Building a nanobody against a phosphorelay protein, one variant at a time

Target, a phosphorelay protein from Thalassorhabdomicrobium marinisediminis: MSALAISDGLAPIRSRFLDLLDARQTAIHADLEFVFAHPERAGPALERIMADLHKIAGTSGTLGFADLGDRARRAEYAIADLLDAPSGPATPVYMLIIDVLEAALDILDPAT

Starting binder, a nanobody: DVQLVESGGGLVQPGGSLRLSCAASGRTSSRYSMGWFRQAPGKAREFVVAINYGGNTKDAVSLEGRFTISRDNAKNTVYLQINSLRPEDTAVYYCASRRGGLLALLSDESNYDYWGQGTLVTVSS

Here is the predicted structure of the unmutated complex.
């Protein structure tokens, strides 16, 4: 059962979560575009993405969005590893961030 | 789903200009990216220009900046302005969309989920 089906009393909380998710995915998207355009200047943008992913991971599970939270945590940790060892491959990390953005949009703009 | 309808195609003289429209309907949102592609007779479909859902744009370098995309989110419509038309611009022009998307990846037609039927642009000799 999704968080949206729990009760009518959760509608304001769900709405606030969705507004925050929308703002965070929008910010992550903009920072990831910057990373692709300016890879040698990516560090500060990746740190901002990591902070937003941390917030998504911390808030998603309590409202029934555990899959999103798990994806966000995985991407957050992957960014941290990349920043600690910059010679490692960046593309797999970027794909994890893209997966979070897609999962967020599935929640924000569901097909049904 | 999303339905895309192109319009504005027709016969134009070399050196002229033309503006194509792509209206989106159905389950659309402000979080979609749009691209224009074209297919000349006997050739593969090729990338022209795209706009991501954040408003940034990318065009094919070979087209020398003659093609400009713009968006009106209130109307769920994107436009393709084509200037300095040449006979080699004769093609069926298609719009395409996807939810989300990164600008760097929007030149690849495989990243688009919805396609219009196309509108024919003919540049006379």
């Amino acid at each position: 059962m999704s968080a949206l089906a729990i009760s009518d009393g959760l509608a304001p909380i769900r709405s606030r979560f969705l507004d925050l998710l929308d703002a965070r995915q929008t910010a992550i998207h903009a920072d990831l575009e910057f990373v692709f355009a300016h890879p040698e200047r990516a560090g500060p943008a990746l740190e901002r993405i990591m902070a937003d992913l941390h917030k998504i991971a911390g808030t998603s599970g309590t409202l029934g969005f555990a899959d999103l939270g798990d994806r966000a945590r995985r991407a957050e940790y992957a960014i941290a590893d990349l920043l600690d060892a910059p010679s490692g491959p960046a593309t797999p990390v970027y794909m994890l961030i893209i997966d979070v953005l897609e999962a967020a949009l599935d929640i924000l703009d569901p097909a049904t | 789903d999303v339905q895309l309808v192109e319009s504005g195609g027709g016969l134009v003289q070399p050196g002229g200009s033309l503006r194509l429209s792509c209206a989106a309907s159905g389950r659309t949102s402000s979080r979609y990216s749009m691209g224009w592609f074209r297919q000349a007779p006997g050739k593969a479909r090729e990338f022209v220009v795209a706009i991501n859902y954040g408003g940034n744009t990318k065009d094919a370098v070979s087209l020398e900046g003659r093609f400009t995309i713009s968006r009106d989110n209130a109307k769920n419509t994107v436009y393709l302005q084509i200037n300095s038309l040449r006979p080699e611009d004769t093609a069926v022009y298609y719009c395409a969309s996807r939810r989300g998307g990164l600008l760097a990846l929007l030149s690849d037609e495989s990243n688009y989920d919805y396609w219009g039927q196309g509108t024919l642009v003919t540049v006379s000799s």

Proteins of this family relay phosphate groups in bacterial signalling. The site is formed by two helical stretches of the target, D22 to F36 and M95 to L108, plus the loop D109 to T112 that follows. It mixes greasy residues (L32, F36, M95, I98, L101, L105, L108) with acidic ones (D22, E33, E102, D106, D109), and H29 and Q25 lie among them.

The starting nanobody met this surface with all three of its CDR loops. In CDR1, R31 paired with target D22. In CDR2, N52 and Y53 reached H29, E33 and Q25. In CDR3, R98 and R99 paired with E102 and D106, while L102 and A104 sat against the greasy patch. Binder numbering simply counts along the chain shown.

Nobody measured binding here: the structures and the effects described are both a prediction model's output. Each variant was built on the best design so far and compared with it.

The first variant carried S30R in CDR1, N56T in CDR2 and L102V in CDR3. S30 and N56 had no steady target contact, while L102 packed against L32, E33, F36 and I98. If you make these three edits in this binder, predicted binding to the target goes up, so all three were kept. V102 touched only E33 and F36, and neither R30 nor T56 gained a steady contact. The contacts don't explain the gain, and it can't be assigned to any one edit.

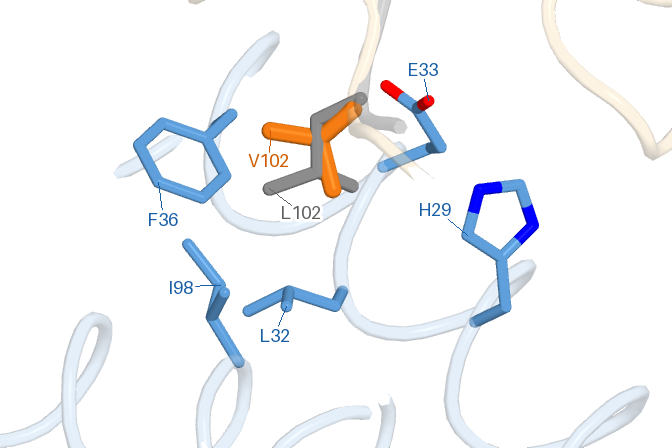
L102V in the binder, with the old side chain in gray, the new one in orange and target residues H29, L32, E33, F36 and I98 in blue. In every panel, a dashed line is a polar contact in that particular model; some don't hold up in repeat predictions, and the text doesn't count them.

Next came Y53D, alone, in CDR2. Y53 hydrogen-bonded to target Q25 and packed on H29. Here is the call for Y53D: predicted binding is sharply down, and Y53 stayed. D53 did hydrogen-bond to H29, but the link to Q25 was gone. The likely reason is that the edit removed an aromatic ring and added negative charge to a surface already rich in acids.

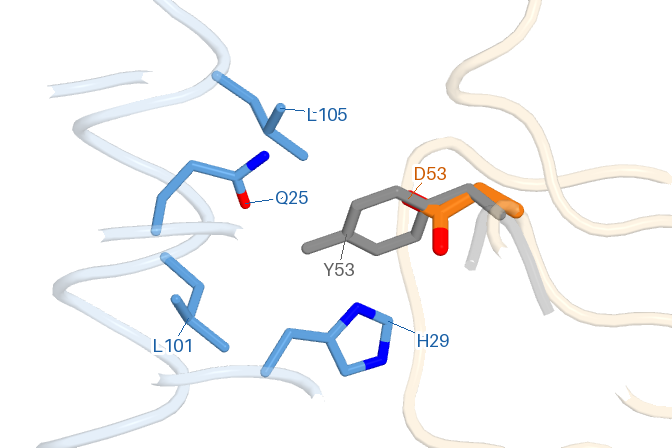
Y53D in the binder, shown with target residues Q25, H29, L101 and L105.

The next variant combined R27T in CDR1 with V102L and A104Y in CDR3. R27 only grazed the target's P110 to T112 loop, V102 lay on E33 and F36, and A104 on F36. As a result of these edits, predicted affinity decreases by a wide margin, and none was kept. L102 regained H29 and I98, and Y104 added a backbone hydrogen bond to E33, yet N52 and Y53 in CDR2 lost their contacts with H29, E33 and Q25. Perhaps the bulkier CDR3 side chains shifted the binder, though the edits can't be separated.

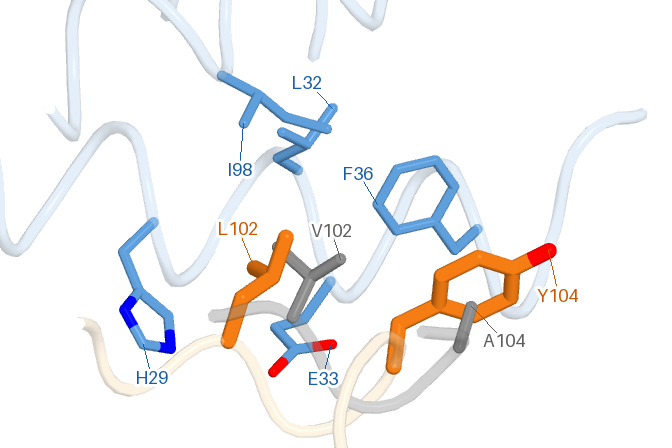
V102L and A104Y in the binder, beside target residues H29, L32, E33, F36 and I98.

N52Q in CDR2 was then paired with L103D in CDR3. N52 packed on H29 and hydrogen-bonded to E33; L103 packed on E33 and held it through a backbone hydrogen bond. Assuming the binder acquires both edits, the complex with the target is predicted to be much less stable, so the best design so far was unchanged. The model gave neither new residue a reliable position. An aspartate placed near E33 would be expected to meet like charge, which may be part of the problem.

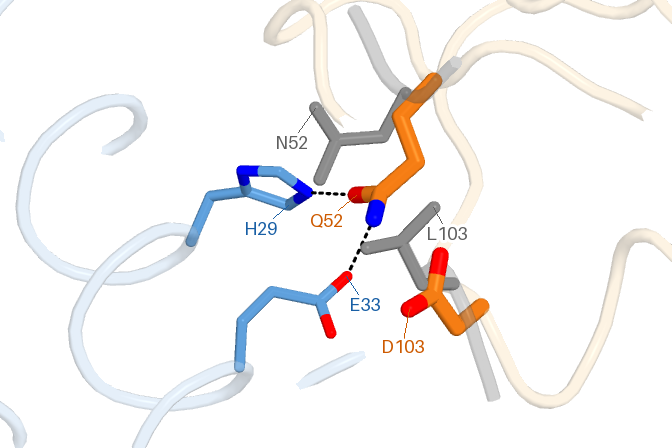
N52Q and L103D in the binder, near target residues H29 and E33.

Two CDR1 edits followed, S29A and R31W. S29 hydrogen-bonded to D109, and R31 paired with D22 while lying on L105. Now, when it comes to this pair, predicted binding to the target gets far worse, and both were dropped. Neither new side chain could be placed with confidence. What is certain is the chemistry removed: a hydroxyl facing one acid and a positive charge facing another.

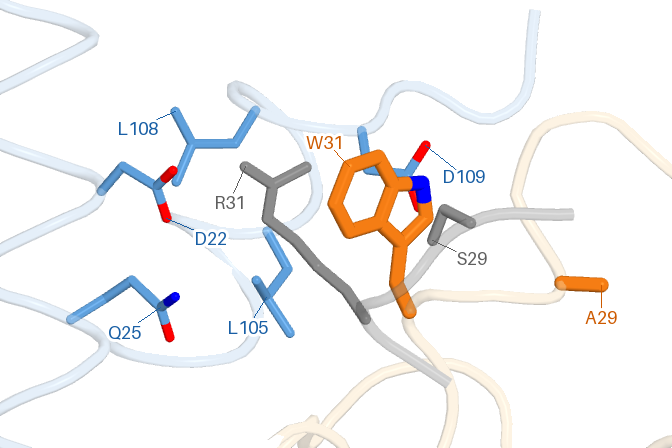
S29A and R31W, with the variant laid onto the earlier design's pose, near target residues D22, Q25, L105, L108 and D109.

Attention moved to CDR3 with R98Y and G101H. R98 formed a salt bridge with E102, and the backbone of G101 hydrogen-bonded to H29. After these edits, the binder is predicted to show a large loss in affinity relative to the best design so far, which was left as it was. The new residues had no dependable placement. Tyrosine can't supply the charge that arginine offered E102, a plausible contributor, but the two edits were not tested apart.

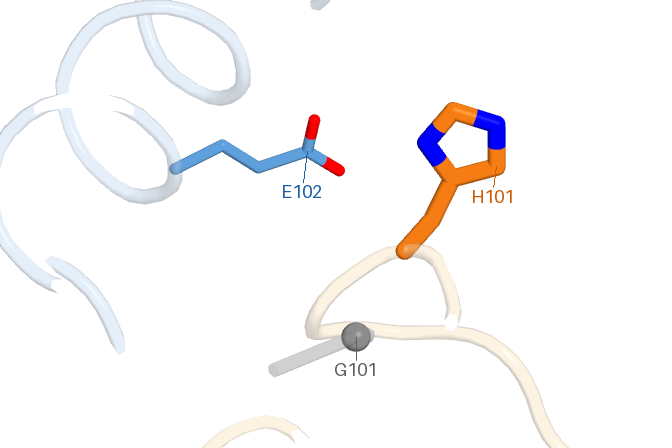
G101H in the binder, beside target residue E102.

The same loop then received G101L and L103I. As before, G101 bonded to H29 through its backbone, and L103 both packed on E33 and bonded to it through its backbone. If you make these two edits in this binder, predicted binding to the target goes down steeply, and neither was kept. I103 preserved both contacts with E33. L101 packed on I98 but lost the bond to H29, and N52 also came away from H29. The lost polar contacts around H29 may have cost more than the new greasy one returned.

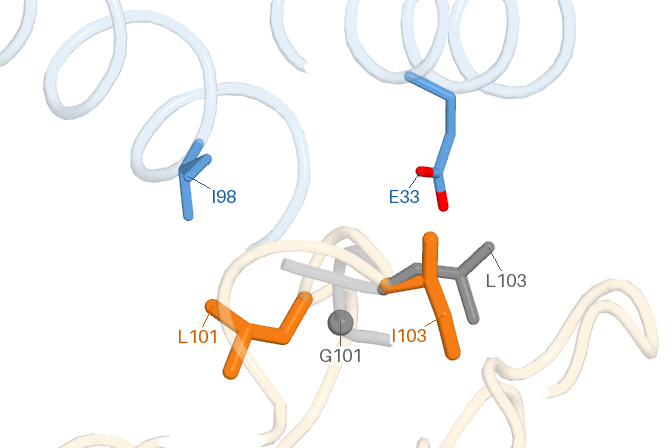
G101L and L103I in the binder, with target residues E33 and I98.

N52S in CDR2 was tried with L105F in CDR3. N52 still packed on H29 and hydrogen-bonded to E33, while L105 made only light contact with M95 and I98. Here is the call for N52S with L105F: predicted binding is up, and both edits were carried forward. S52 merely brushed H29 and E33, but F105 packed on F36, M95 and I98. A larger aromatic side chain filling a greasy patch is the likely source of the gain, though the pair was never split.

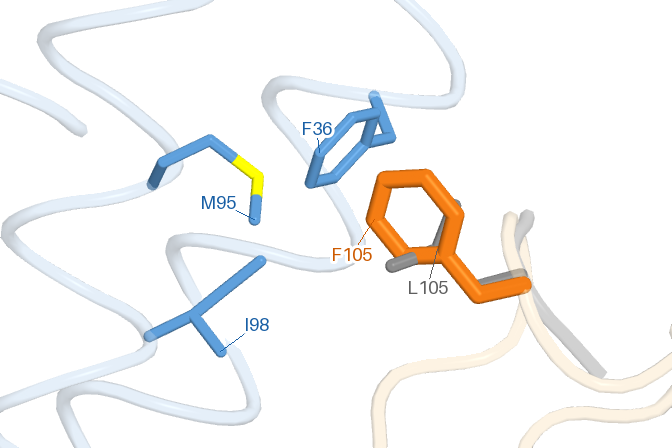
L105F in the binder, against target residues F36, M95 and I98.

R31Y came alone. R31 held a salt bridge with D22 and packed on L105. As a result of R31Y, predicted affinity increases, and Y31 joined the best design so far. It hydrogen-bonded to D22 and packed on L105, L108 and D109. Tyrosine probably suits this spot because its ring covers greasy surface while its hydroxyl still serves the acid.

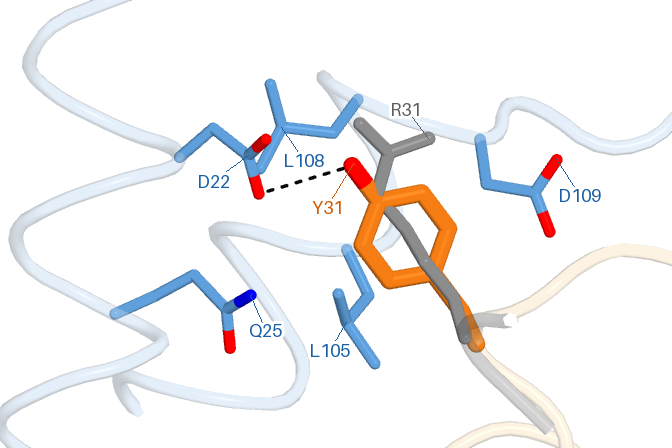
R31Y in the binder, with target residues D22, Q25, L105, L108 and D109.

The next variant had G54S in CDR2, with R99K and A104T in CDR3. G54 grazed H29 and A104 packed on F36. R99 did far more: a salt bridge with D106, packing on L105, D106 and D109, and hydrogen bonds to the backbone of L105 and D109. Assuming the binder acquires these edits, the complex with the target is predicted to be less stable, so they were set aside. S54 gained a hydrogen bond to H29 and T104 stayed on F36. K99 kept D106 and D109 but lost L105, perhaps because lysine has fewer hydrogen-bonding groups than arginine.

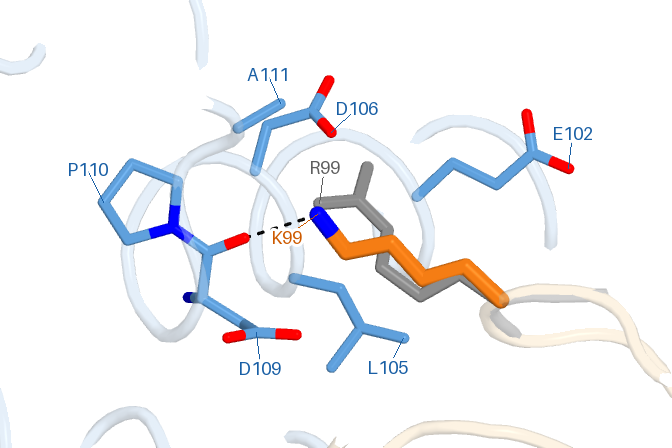
R99K in the binder, beside target residues E102, L105, D106, D109, P110 and A111.

Then came Y53N in CDR2 with V102F in CDR3. Y53 hydrogen-bonded to Q25 and packed on H29 and L105; V102 packed on E33, F36 and I98. Now, when it comes to this pair, predicted binding to the target gets worse, and Y53 and V102 remained. N53 reached only H29. F102 spread over six target residues, from H29 to L101, but F105 let go of M95 and I98. The larger ring may have crowded its neighbor out.

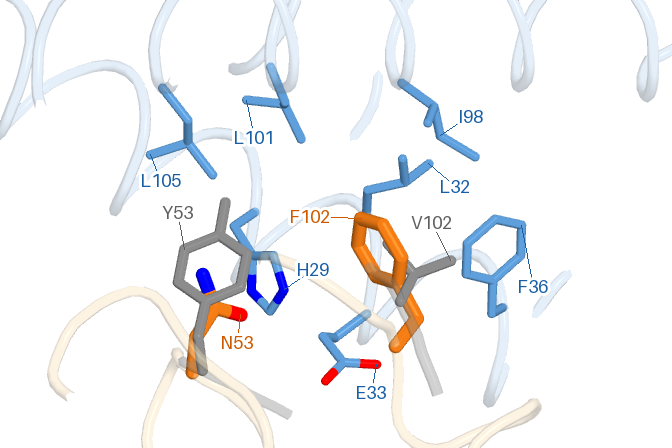
Y53N and V102F in the binder, with target residues H29, L32, E33, F36, I98, L101 and L105.

Y31W in CDR1 was combined with S52T in CDR2. Y31 had its hydrogen bond to D22 and its packing on L105, L108 and D109, while S52 just brushed H29 and E33. After these edits, the binder is predicted to show a loss in affinity relative to the best design so far, and both were rejected. W31 kept all the packing but lost the bond to D22, and T52 packed on H29. In CDR3, A104 and F105 both came off F36. The missing bond to D22 is one likely cost.

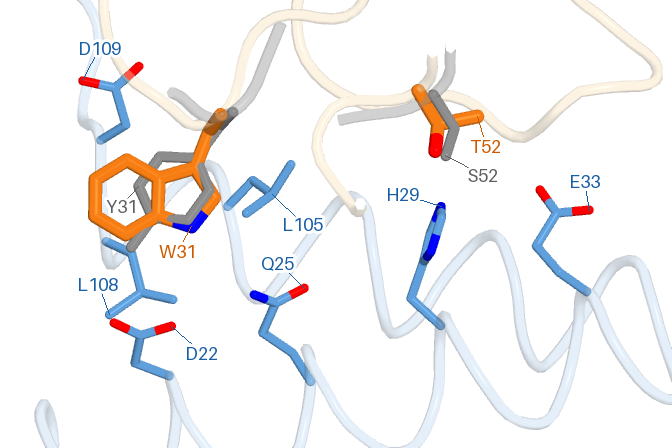
Y31W and S52T in the binder, with target residues D22, Q25, H29, E33, L105, L108 and D109.

R99Y tested the CDR3 arginine by itself, with its salt bridge to D106 and its contacts with L105 and D109 all at stake. If you make R99Y in this binder, predicted binding to the target goes down, so R99 stayed. Y99 still packed on L105 and bonded to its backbone, but it no longer touched D106 or D109. Losing a positive charge beside two acids is the simplest explanation.

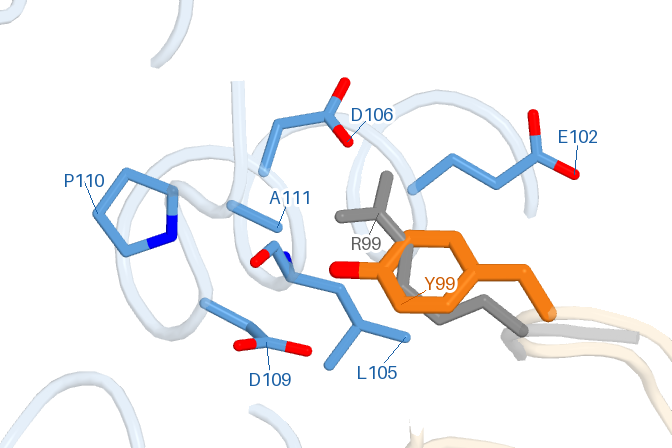
R99Y in the binder, near target residues E102, L105, D106, D109, P110 and A111.

Three edits came together next: T56R in CDR2, with G100N and V102H in CDR3. T56 grazed E33, G100 grazed E102 and L105, and V102 packed on E33, F36 and I98. Here is the call for this trio: predicted binding is far down, and none was adopted. R56 packed on E33 and N100 hydrogen-bonded to E102, but H102 made only faint contact with H29, L32 and E33. Histidine is probably too polar for this greasy spot, although the edits weren't separated.

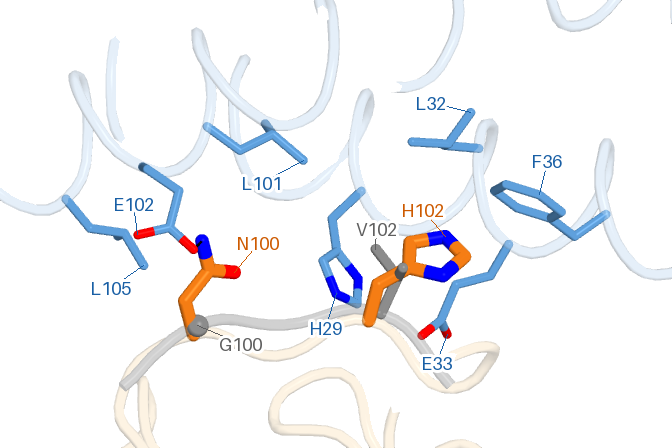
G100N and V102H in the binder, with target residues H29, L32, E33, F36, L101, E102 and L105.

R27D and Y31L in CDR1 were joined by Y53F in CDR2. R27 hydrogen-bonded to the backbone of P110, Y31 to D22 and Y53 to Q25, and both tyrosines also packed on L105. As a result of these edits, predicted affinity decreases greatly, and the best design so far stood. The model couldn't place the new side chains reliably. Still, two hydroxyls and a positive charge had been removed from a polar, acidic stretch of target, a likely handicap.

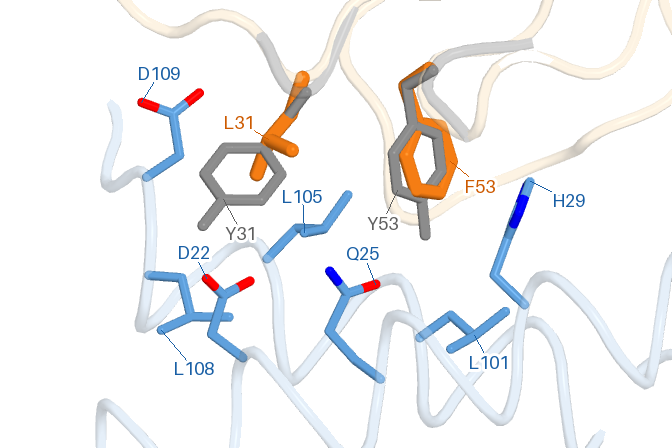
Y31L and Y53F, with the variant laid onto the earlier design's pose, near target residues D22, Q25, H29, L101, L105, L108 and D109.

Y31R returned arginine to CDR1, alongside V102L in CDR3. Y31 bonded to D22 and packed on L105, L108 and D109; V102 packed on E33, F36 and I98. Assuming the binder acquires both edits, the complex with the target is predicted to be less stable, and neither was kept. R31 formed a salt bridge with D22 but covered only L105. L102 added L32, while F105 lost I98. The smaller greasy contact at position 31 may be to blame, in line with the earlier R31Y result.

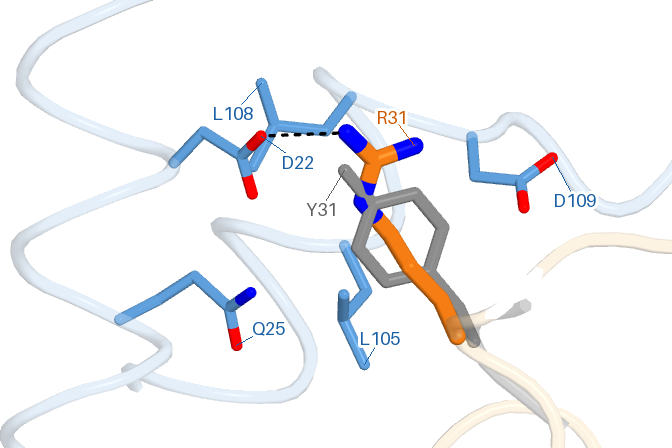
Y31R in the binder, with target residues D22, Q25, L105, L108 and D109.

The next variant joined S52G in CDR2 with R99F and F105W in CDR3. S52 brushed H29 and E33, R99 held D106, L105 and D109, and F105 packed on F36, M95 and I98. Now, when it comes to these three, predicted binding to the target gets much worse, and all were discarded. G52 touched nothing steadily, F99 kept only L105, and W105 lost F36. Phenylalanine can't answer the acids around position 99, which probably hurt, but the edits' shares are unknown.

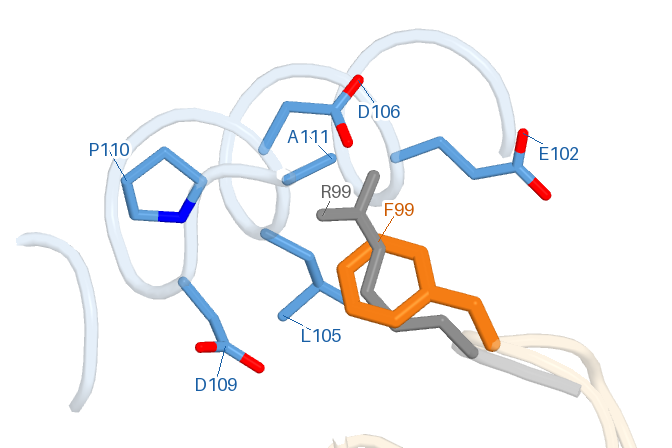
R99F in the binder, beside target residues E102, L105, D106, D109, P110 and A111.

R99H, alone, put histidine in place of the same arginine, with the same contacts to D106, L105 and D109 in play. After R99H, the binder is predicted to show rough parity in affinity with the best design so far, so R99 was retained. H99 packed on L105 and hydrogen-bonded to D109, but dropped the salt bridge with D106. Keeping a polar link to one of the two acids may be what set it apart from Y99.

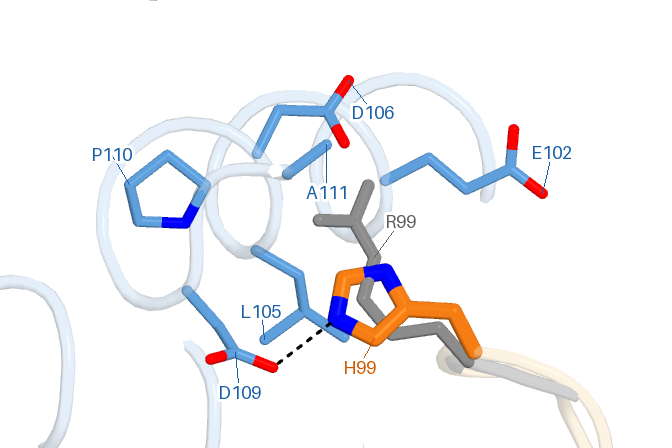
R99H in the binder, near target residues E102, L105, D106, D109, P110 and A111.

The last variant paired G101H with L103Q in CDR3. G101 bonded to H29 through its backbone, and L103 packed on E33 and bonded to it the same way. If you make both edits in this binder, predicted binding to the target stays roughly put, and neither was carried forward. H101 kept the backbone bond to H29, added one to E102 and packed on I98. Q103 kept its backbone bond to E33 but lost the packing, and F105 came off I98. Gains and losses may simply have balanced.

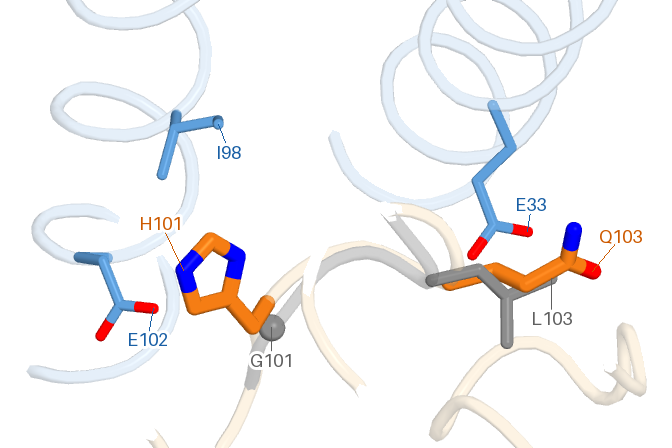
G101H and L103Q in the binder, with target residues E33, I98 and E102.

The overall best was therefore the design that took on R31Y, carrying S30R, R31Y, N52S, N56T, L102V and L105F. Its predicted binding is far better than the starting nanobody's.

Final binder: DVQLVESGGGLVQPGGSLRLSCAASGRTSRYYSMGWFRQAPGKAREFVVAISYGGTTKDAVSLEGRFTISRDNAKNTVYLQINSLRPEDTAVYYCASRRGGVLAFLSDESNYDYWGQGTLVTVSS

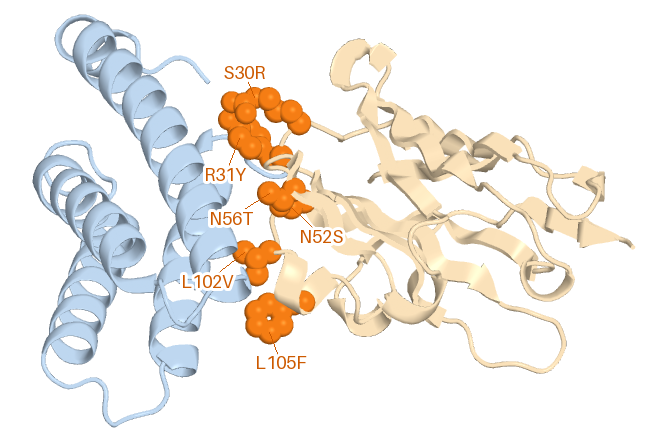
The whole final complex, with the target in pale blue, the binder in pale orange and the side chains that differ from the start as orange spheres.

What this target wants, according to the predictions, is a binder that covers its greasy helix surface while answering its acids. At position 31, they favor tyrosine, which beat arginine in a clean comparison; tryptophan and leucine appeared only in losing combinations. In the final model R30 also pairs with D22. At 53, keep tyrosine: aspartate alone was very costly, and asparagine and phenylalanine fell within losing groups.

At 99, arginine is favored, histidine looks equivalent, and tyrosine alone was worse. R98, paired with E102, is best left in place, though its only replacement was tested alongside another edit. At 102, a compact greasy valine is the safest choice, since leucine, phenylalanine and histidine all came in losing sets. At 105, phenylalanine suits F36, M95 and I98, while tryptophan arrived with other edits in a poor variant.

Positions 101 and 103 hold H29 and E33 through their backbones, and H101 with Q103 was tolerated. Position 52 seems to need little, as serine served well there. Above all, the predictions advise against adding acidic side chains to face this acidic surface, and against trading a polar contact for bulk alone.